Designing an antibody Fv against a phage tail assembly protein

The target is a phage tail assembly protein from Acidovorax sp. HDW3, possibly a single domain of it. The binding site spans helices, strands and loops, and is rich in arginine.

Target sequence: MTEAPARARASVQLQEPIVRGAQRIETLAILRPRTADLRGLALTELLQMKADTVAAVLPRITEPSILRHEVDAMDPADLLACAVEVTGFLVPKAVTASQAE

Starting Fv: VH: DVQLQESGPSLVKPSQTLSLTCSVTGDVESIPGYSWIRKFPGNRLEYMGFVDRSSTPSYNPSLKSRISITRDTSKNQYYLDLNSVTTEDTATYYCANLELEYWGQGTLVTVSA VL: DIVLTQSPATLSVTPGNSVSLSCRASQSIGTYLHWYQQKSHESPRLLIKYASTLHSGIPSRFSGSGSGTDFTLSINSVETEDFGMYFCQQEGSFPFTFGGGTKLEIK

Predicted structure:
Amino acid sequence: MTEAPARARASVQLQEPIVRGAQRIETLAILRPRTADLRGLALTELLQMKADTVAAVLPRITEPSILRHEVDAMDPADLLACAVEVTGFLVPKAVTASQAE
Amino acid sequence: DVQLQESGPSLVKPSQTLSLTCSVTGDVESIPGYSWIRKFPGNRLEYMGFVDRSSTPSYNPSLKSRISITRDTSKNQYYLDLNSVTTEDTATYYCANLELEYWGQGTLVTVSA
Amino acid sequence: DIVLTQSPATLSVTPGNSVSLSCRASQSIGTYLHWYQQKSHESPRLLIKYASTLHSGIPSRFSGSGSGTDFTLSINSVETEDFGMYFCQQEGSFPFTFGGGTKLEIK
Repeated sequence: MTEAPARARASVQLQEPIVRGAQRIETLAILRPRTADLRGLALTELLQMKADTVAAVLPRITEPSILRHEVDAMDPADLLACAVEVTGFLVPKAVTASQAE
Repeated sequence: DVQLQESGPSLVKPSQTLSLTCSVTGDVESIPGYSWIRKFPGNRLEYMGFVDRSSTPSYNPSLKSRISITRDTSKNQYYLDLNSVTTEDTATYYCANLELEYWGQGTLVTVSA
Repeated sequence: DIVLTQSPATLSVTPGNSVSLSCRASQSIGTYLHWYQQKSHESPRLLIKYASTLHSGIPSRFSGSGSGTDFTLSINSVETEDFGMYFCQQEGSFPFTFGGGTKLEIK
């Protein structure tokens, strides 16, 4: 019996936790986006780390799922950390392989 | 794109548990979470809560003691259980994605003796 | 919870004319307001995201404006398929809430 590989993910420790009632979110997993997760978004804007575009994608690819108004209130350093992980997932493997080792 | 469809009984007796299923087809991997919404007679809509990709729920506080939203990842289904119903829980129940972009067709549940 | 008050409750219009529907929030919600259309026996259909962003596939005769507490949905040159219920919904605070709706009907 074989399981499909889990989606790649990166962990982000939030310096300013997100609070939702009694729930407190201190760490986010950022999932490798599938093409469908990017619907309605420009790839160039994601690569440029446009804050509004990063904020639009994060609710679609985070665990636990964060809400748009929570992203918009996020500490800017936490938002940047998330954006770095998102853009890292957009780099083609061929480019990554030629730069590594 | 996804399709969502609600299923379950159309009639529930007071004090029982209302149990509904949302079945999801299409690009299910693109859906980060699943919501339940209900529409009462008289066109009042109420957001009930959602369950996310990690199976963590978030509930409307007005329903917290009575509501459970769960999912079965192997079946691409998620579920609403609403305990101790009264006639005031009579409504059309919808499932939707977290962003409320894709909605099922809705199912009317009548709570009556 | 944030209360959304929609007015008018019913709006009668002759096709071809333009209308505006109002949604007022009980406290500021920035631009975290969405508009939905619901026709008889159908599920809600998203029209406008974040006060003014037209959703994909929605005709350009629909537009939205406003921020803070006062929001407007405008329909330029109403067509016969536009009759039905219109709801606003806020995403500025959890739990999300909906307005009471405006019924758009033929005059």

Every structure and every effect on binding here comes from computation, not experiment. Numbering is sequential along each chain. Binder residues carry VH or VL, and residues without a chain label belong to the target. Each design is compared with the template, the best design so far.

1. What does VL Tyr32Met/Tyr50Met do to the starting Fv? Prediction: It is computed to be highly favorable and becomes the template. In CDR-L1, VL Met32 gives up tyrosine's hydrogen bond to Asp72, keeps His69 and reaches Arg68. In CDR-L2, VL Met50 still lies against Arg68. Flexible methionines may fit along the arginine's aliphatic stem better than rigid rings, though their separate contributions are unknown.

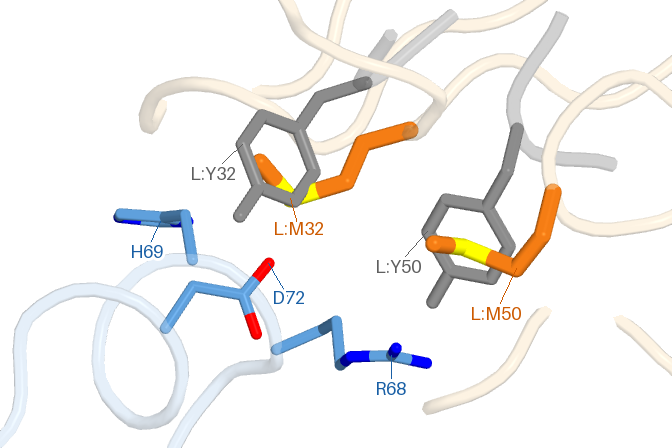
VL Tyr32Met/Tyr50Met beside Arg68, His69 and Asp72, with old side chains gray, new ones orange and target residues blue. Each close-up shows one of several predicted models, with close polar atoms joined by dashes; a bond that most other predictions lack is treated as absent in the text.

2. How does VH Thr56Gln/Glu101Trp with VL Met32Asp fare? Prediction: It is expected to hurt badly. VH Trp101 forfeits a salt bridge to Arg39, while VL Asp32 loses methionine's packing and puts a negative charge near Asp72. Both are plausible costs. VH position 56 only grazes Gln23 either way.

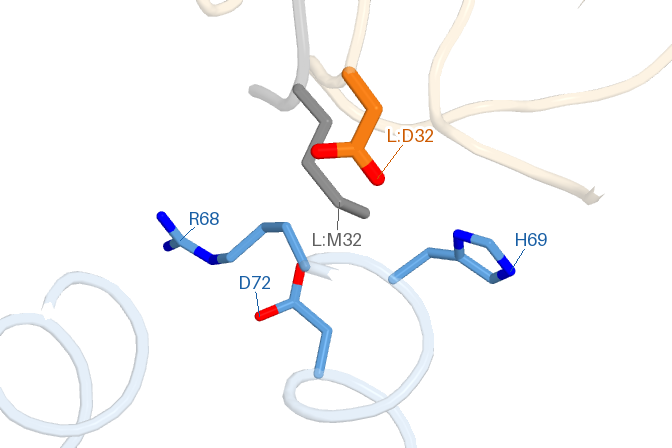
VL Met32Asp with Arg68, His69 and Asp72.

3. What follows from VL Met32Tyr/Ser93Thr/Phe94Tyr? Prediction: The design is predicted to bind much worse. VL Tyr32 regains the Asp72 hydrogen bond, but both it and VL Met50 lose Arg68. In CDR-L3, VL Tyr94 keeps Leu67 and adds Arg20, and VL Thr93 remains marginal. Packing around Arg68 may matter more than the recovered bond.

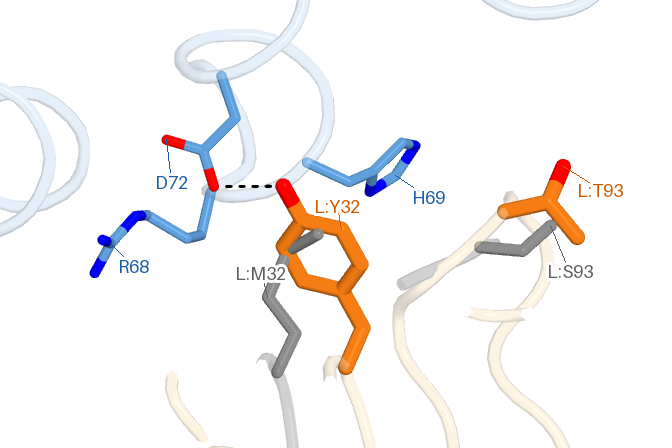
VL Met32Tyr/Ser93Thr with Arg68, His69 and Asp72.

4. What is the effect of VH Pro32Ser/Ser54Leu with VL Lys49Glu/Glu91Thr? Prediction: These mutations are predicted to destabilize the complex severely. The Fv cannot be placed reliably, so its new contacts are unknown. In the template, VH Pro32 meets Arg60 and Ser65, and VL Glu91 meets Arg68 and His69. Removing the like charge of framework VL Lys49 near Arg60 looks sensible but does not rescue the combination.

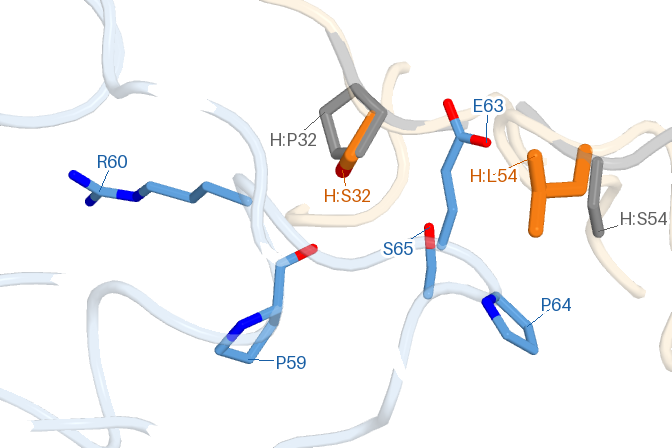
VH Pro32Ser/Ser54Leu laid onto the template's pose, with Arg60, Glu63, Pro64 and Ser65.

5. How does VH Pro32Ala/Gly33Ala with VL Ser93Thr/Phe94Tyr compare? Prediction: It is expected to help and is carried forward. In CDR-H1, VH Ala32 stays against Arg60 but loses the backbone hydrogen bond to Ser65, which VH Ala33 brushes. VL Tyr94 retains Leu67, and VH Tyr102 gains a hydrogen bond to Arg39. No mutation can be credited alone, but the two VL mutations also appear in design 3, pointing to VL Met32Tyr as the likely liability there.

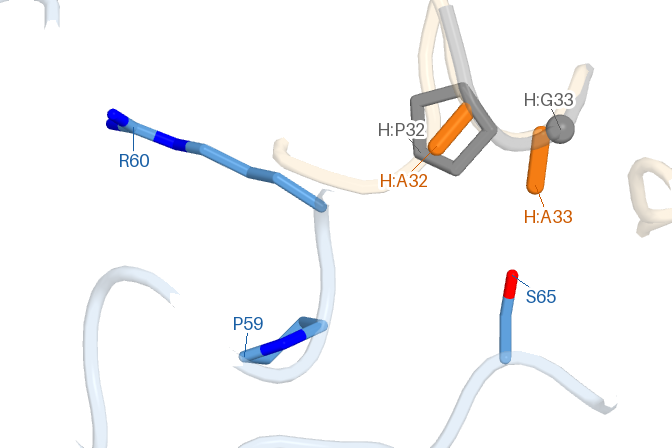
VH Pro32Ala/Gly33Ala with Pro59, Arg60 and Ser65.

6. What happens with VH Glu29Gln and VL Met50Tyr/Tyr94His? Prediction: The result is computed to be very unfavorable. Neutral VH Gln29 reduces a salt bridge with Arg34 to a hydrogen bond. VL His94 leaves Leu67 and only skims His69, while VL Tyr50 still contacts Arg68. The lost charge pair and lost hydrophobic contact are both reasonable suspects.

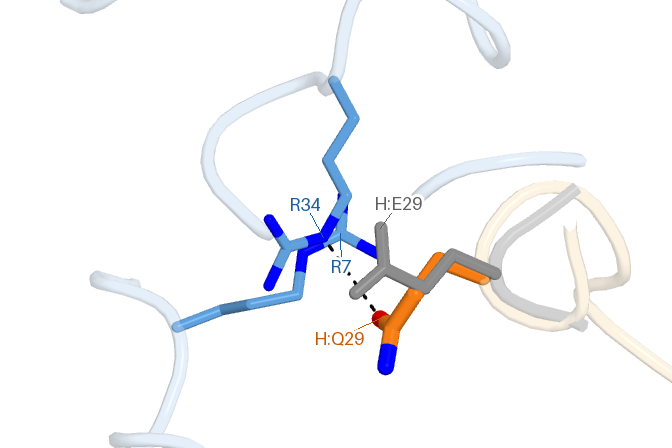
VH Glu29Gln with Arg7 and Arg34.

7. What comes of VH Ala32Pro with VL Thr31Ser/Met32Tyr/Met50Tyr? Prediction: Much worse binding is predicted. VL Tyr32 again bonds to Asp72 and misses Arg68. VL Glu91 also loses Arg68, and VH Tyr102 loses its bond to Arg39. VH Pro32 keeps Arg60, and VL position 31 has no lasting contact. This fits a preference for the methionine pair, without isolating it.

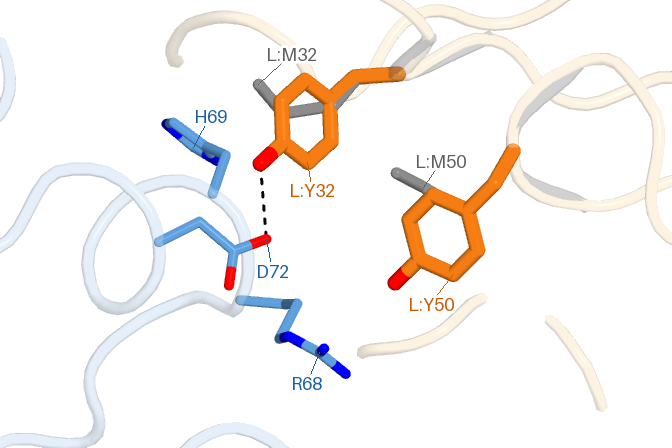
VL Met32Tyr/Met50Tyr with Arg68, His69 and Asp72, the template laid onto the new pose.

8. Where does VH Glu29Met/Ser54Arg with VL Thr93Ser/Phe96Glu lead? Prediction: It is expected to hurt greatly. VH Met29 touches Arg34 but cannot form a salt bridge, and VL Glu96 abandons Leu67, whose hydrocarbon side chain suits a ring better than a charge. VH Arg54 gains contact with Glu63, apparently too little to compensate. VL position 93 stays peripheral.

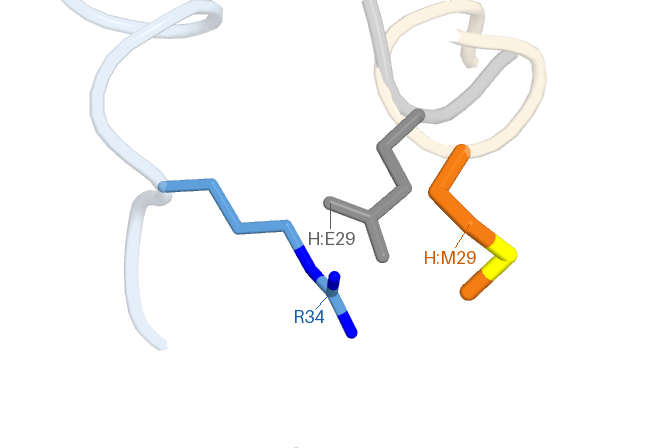
VH Glu29Met with Arg34.

9. What does VH Tyr34Trp/Pro57Thr with VL Thr93Gly bring? Prediction: It is predicted to stabilize the complex and becomes the template. In CDR-H2, VH Thr57 makes a backbone hydrogen bond to Gln23 where proline had no steady contact, and VH Thr56 settles against Pro64. Replacing proline frees a backbone NH and may relax the loop. VH Trp34 makes no lasting target contact and VL Gly93 hardly any, so the contacts leave their roles unexplained.

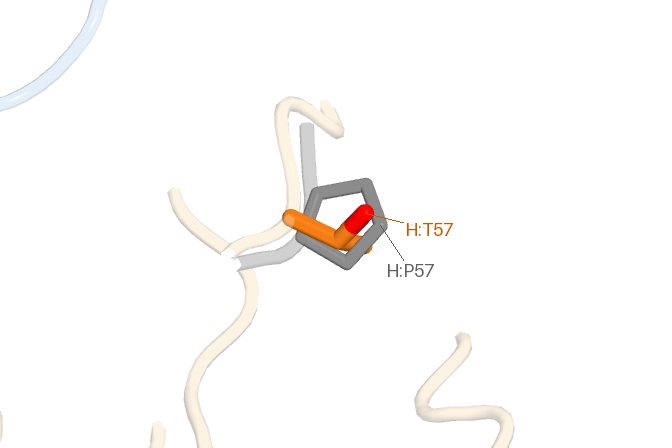
VH Pro57Thr, with no target residue near enough to be drawn.

10. How does VH Arg53Ile with VL Met32Phe/Tyr94Arg perform? Prediction: It is computed to be strongly unfavorable, and its position on the target is too uncertain to read contacts. In the template, VH Arg53 lies against Leu31 and Glu63 and bonds to the Arg60 backbone, despite the like charge of nearby Arg7. An isoleucine side chain cannot make that bond. The VL mutations also alter residues facing Arg68 and Leu67, so the cause remains open.

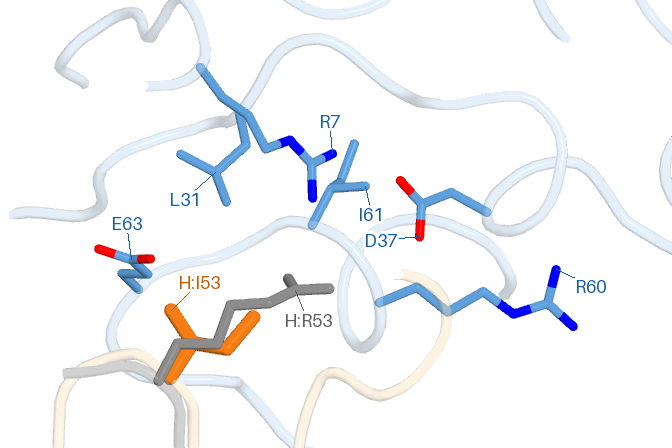
VH Arg53Ile laid onto the template's pose, with Arg7, Leu31, Arg60 and Glu63.

11. What about VH Asn97Trp/Tyr102Asp in CDR-H3? Prediction: This pair is predicted to bind worse. VH Trp97 rests on Arg39, which asparagine only grazed, but VH Asp102 loses tyrosine's packing and hydrogen bond there. Aspartate's charge suits arginine, yet it may be too short to reach. VL Met50 also slips off Arg68.

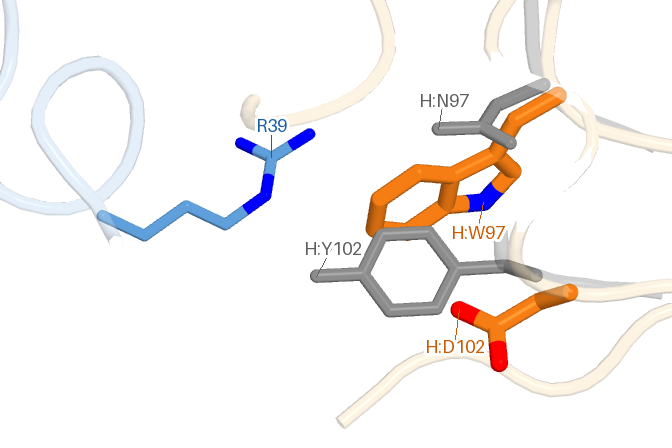
VH Asn97Trp/Tyr102Asp with Arg39.

12. What results from VH Thr57Glu with VL Gly92Tyr/Gly93Leu? Prediction: It is expected to hurt. VH Glu57 preserves the backbone bond to Gln23. The bulkier CDR-L3 residues still scarcely reach His69, while VL Met32 loses its packing there and VL Glu91 its backbone hydrogen bond. The glycines may permit a loop shape that supports those contacts.

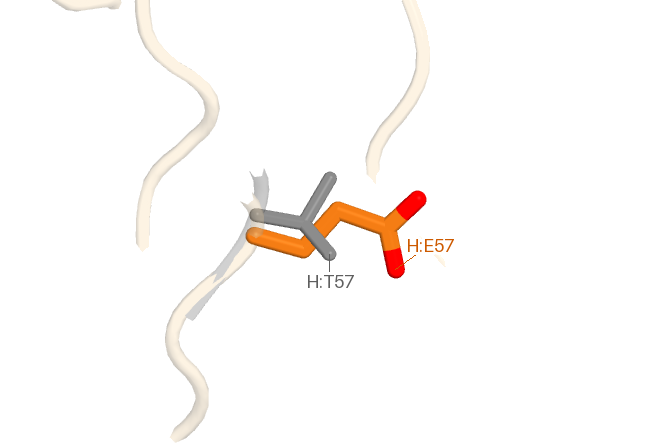
VH Thr57Glu, with no target residue near enough to be drawn.

13. How does the complex respond to VH Glu29Asp/Ala32Leu? Prediction: The mutations are predicted to destabilize it. VH Asp29 keeps the charge but trades the Arg34 salt bridge for a backbone hydrogen bond, perhaps because it is shorter. VH Leu32 brushes several residues without settling against Arg60. VH Arg53 gains a salt bridge to Glu63 but loses its Arg60 bond, and VH Thr57 loses its bond to Gln23.

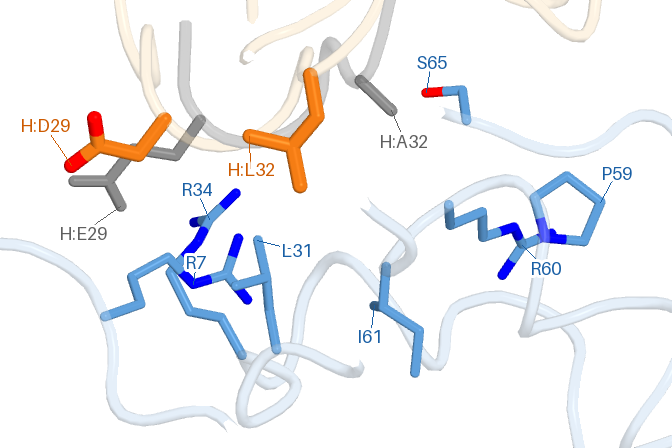
VH Glu29Asp/Ala32Leu with Arg7, Leu31, Arg34, Arg60 and Ser65.

14. What does VH Ala32Val with VL Met32Ile/Gly92Ser/Gly93Val do? Prediction: Binding is predicted to be far worse. VH Val32 keeps Arg60, but branched VL Ile32 reaches only Arg68, losing His69 and Asp72. As in design 12, replacing the glycines coincides with loss of the VL Glu91 bond to His69. VH Arg53 again pairs with Glu63, and the Gln23 bond again disappears. Several losses may add up.

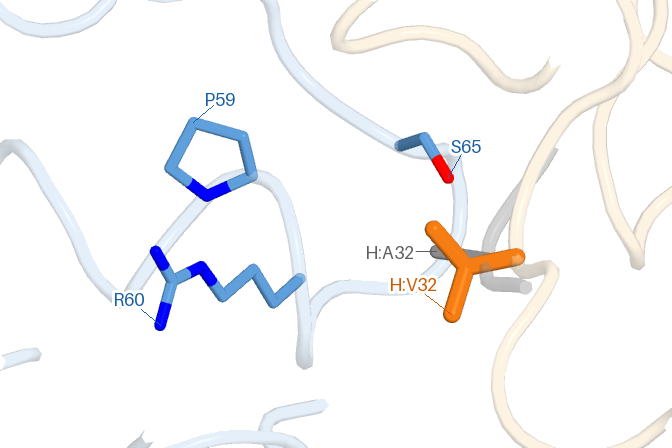
VH Ala32Val with Pro59, Arg60 and Ser65.

15. What is the outcome of VH Ser30Gln/Phe50Asn? Prediction: It is computed to be unfavorable. VH Gln30 makes firmer contact with Ala36, but small, polar VH Asn50 loses the ring's contact with Leu67. That hydrophobic loss probably outweighs the gain.

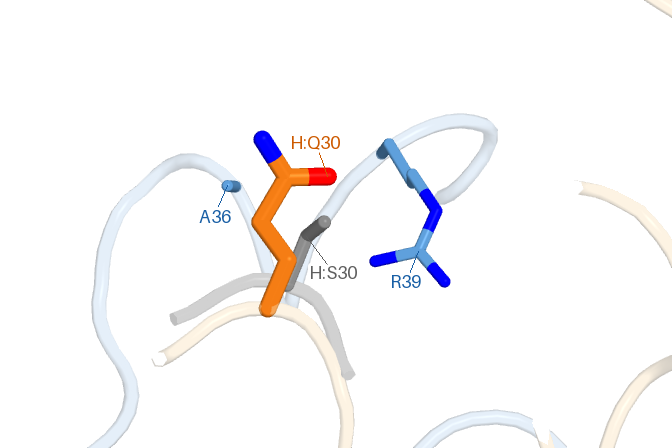
VH Ser30Gln with Ala36 and Arg39.

Design 9 is the best overall. It is predicted to bind far better than the starting Fv, with a confidently modelled interface. It carries VH Pro32Ala/Gly33Ala/Tyr34Trp/Pro57Thr and VL Tyr32Met/Tyr50Met/Ser93Gly/Phe94Tyr.

Final Fv: VH: DVQLQESGPSLVKPSQTLSLTCSVTGDVESIAAWSWIRKFPGNRLEYMGFVDRSSTTSYNPSLKSRISITRDTSKNQYYLDLNSVTTEDTATYYCANLELEYWGQGTLVTVSA VL: DIVLTQSPATLSVTPGNSVSLSCRASQSIGTMLHWYQQKSHESPRLLIKMASTLHSGIPSRFSGSGSGTDFTLSINSVETEDFGMYFCQQEGGYPFTFGGGTKLEIK

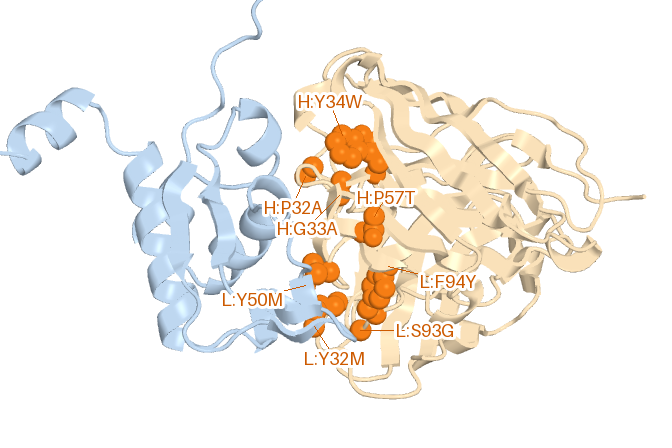
The whole final complex, with the target pale blue, the binder pale orange and side chains that differ from the start as orange spheres.

Because every design combines mutations, the preferences at single positions are inferences. The predictions favor long acidic side chains facing the target's arginines: VH Glu29 at Arg34, VH Glu99 at Arg39 and Arg60, and VH Glu101 at Arg39, joined there by VH Tyr102. They favor a hydrophobic cluster around Leu67, made of VH Phe50 and Leu98 with VL Tyr94 and Phe96. Along Arg68, His69 and Asp72, they favor flexible VL Met32 and Met50, supported by VL Glu91 and the glycines that follow it. Near Arg60 they favor small VH Ala32 and hydrogen-bonding VH Arg53, with a non-proline residue at VH position 57 for the backbone bond to Gln23.

The predictions argue against neutralizing or shortening the salt-bridging glutamates, replacing the rings around Leu67 with strongly polar side chains, putting aromatic, branched or acidic residues at VL position 32, and adding bulk at VH position 32 or VL positions 92 and 93.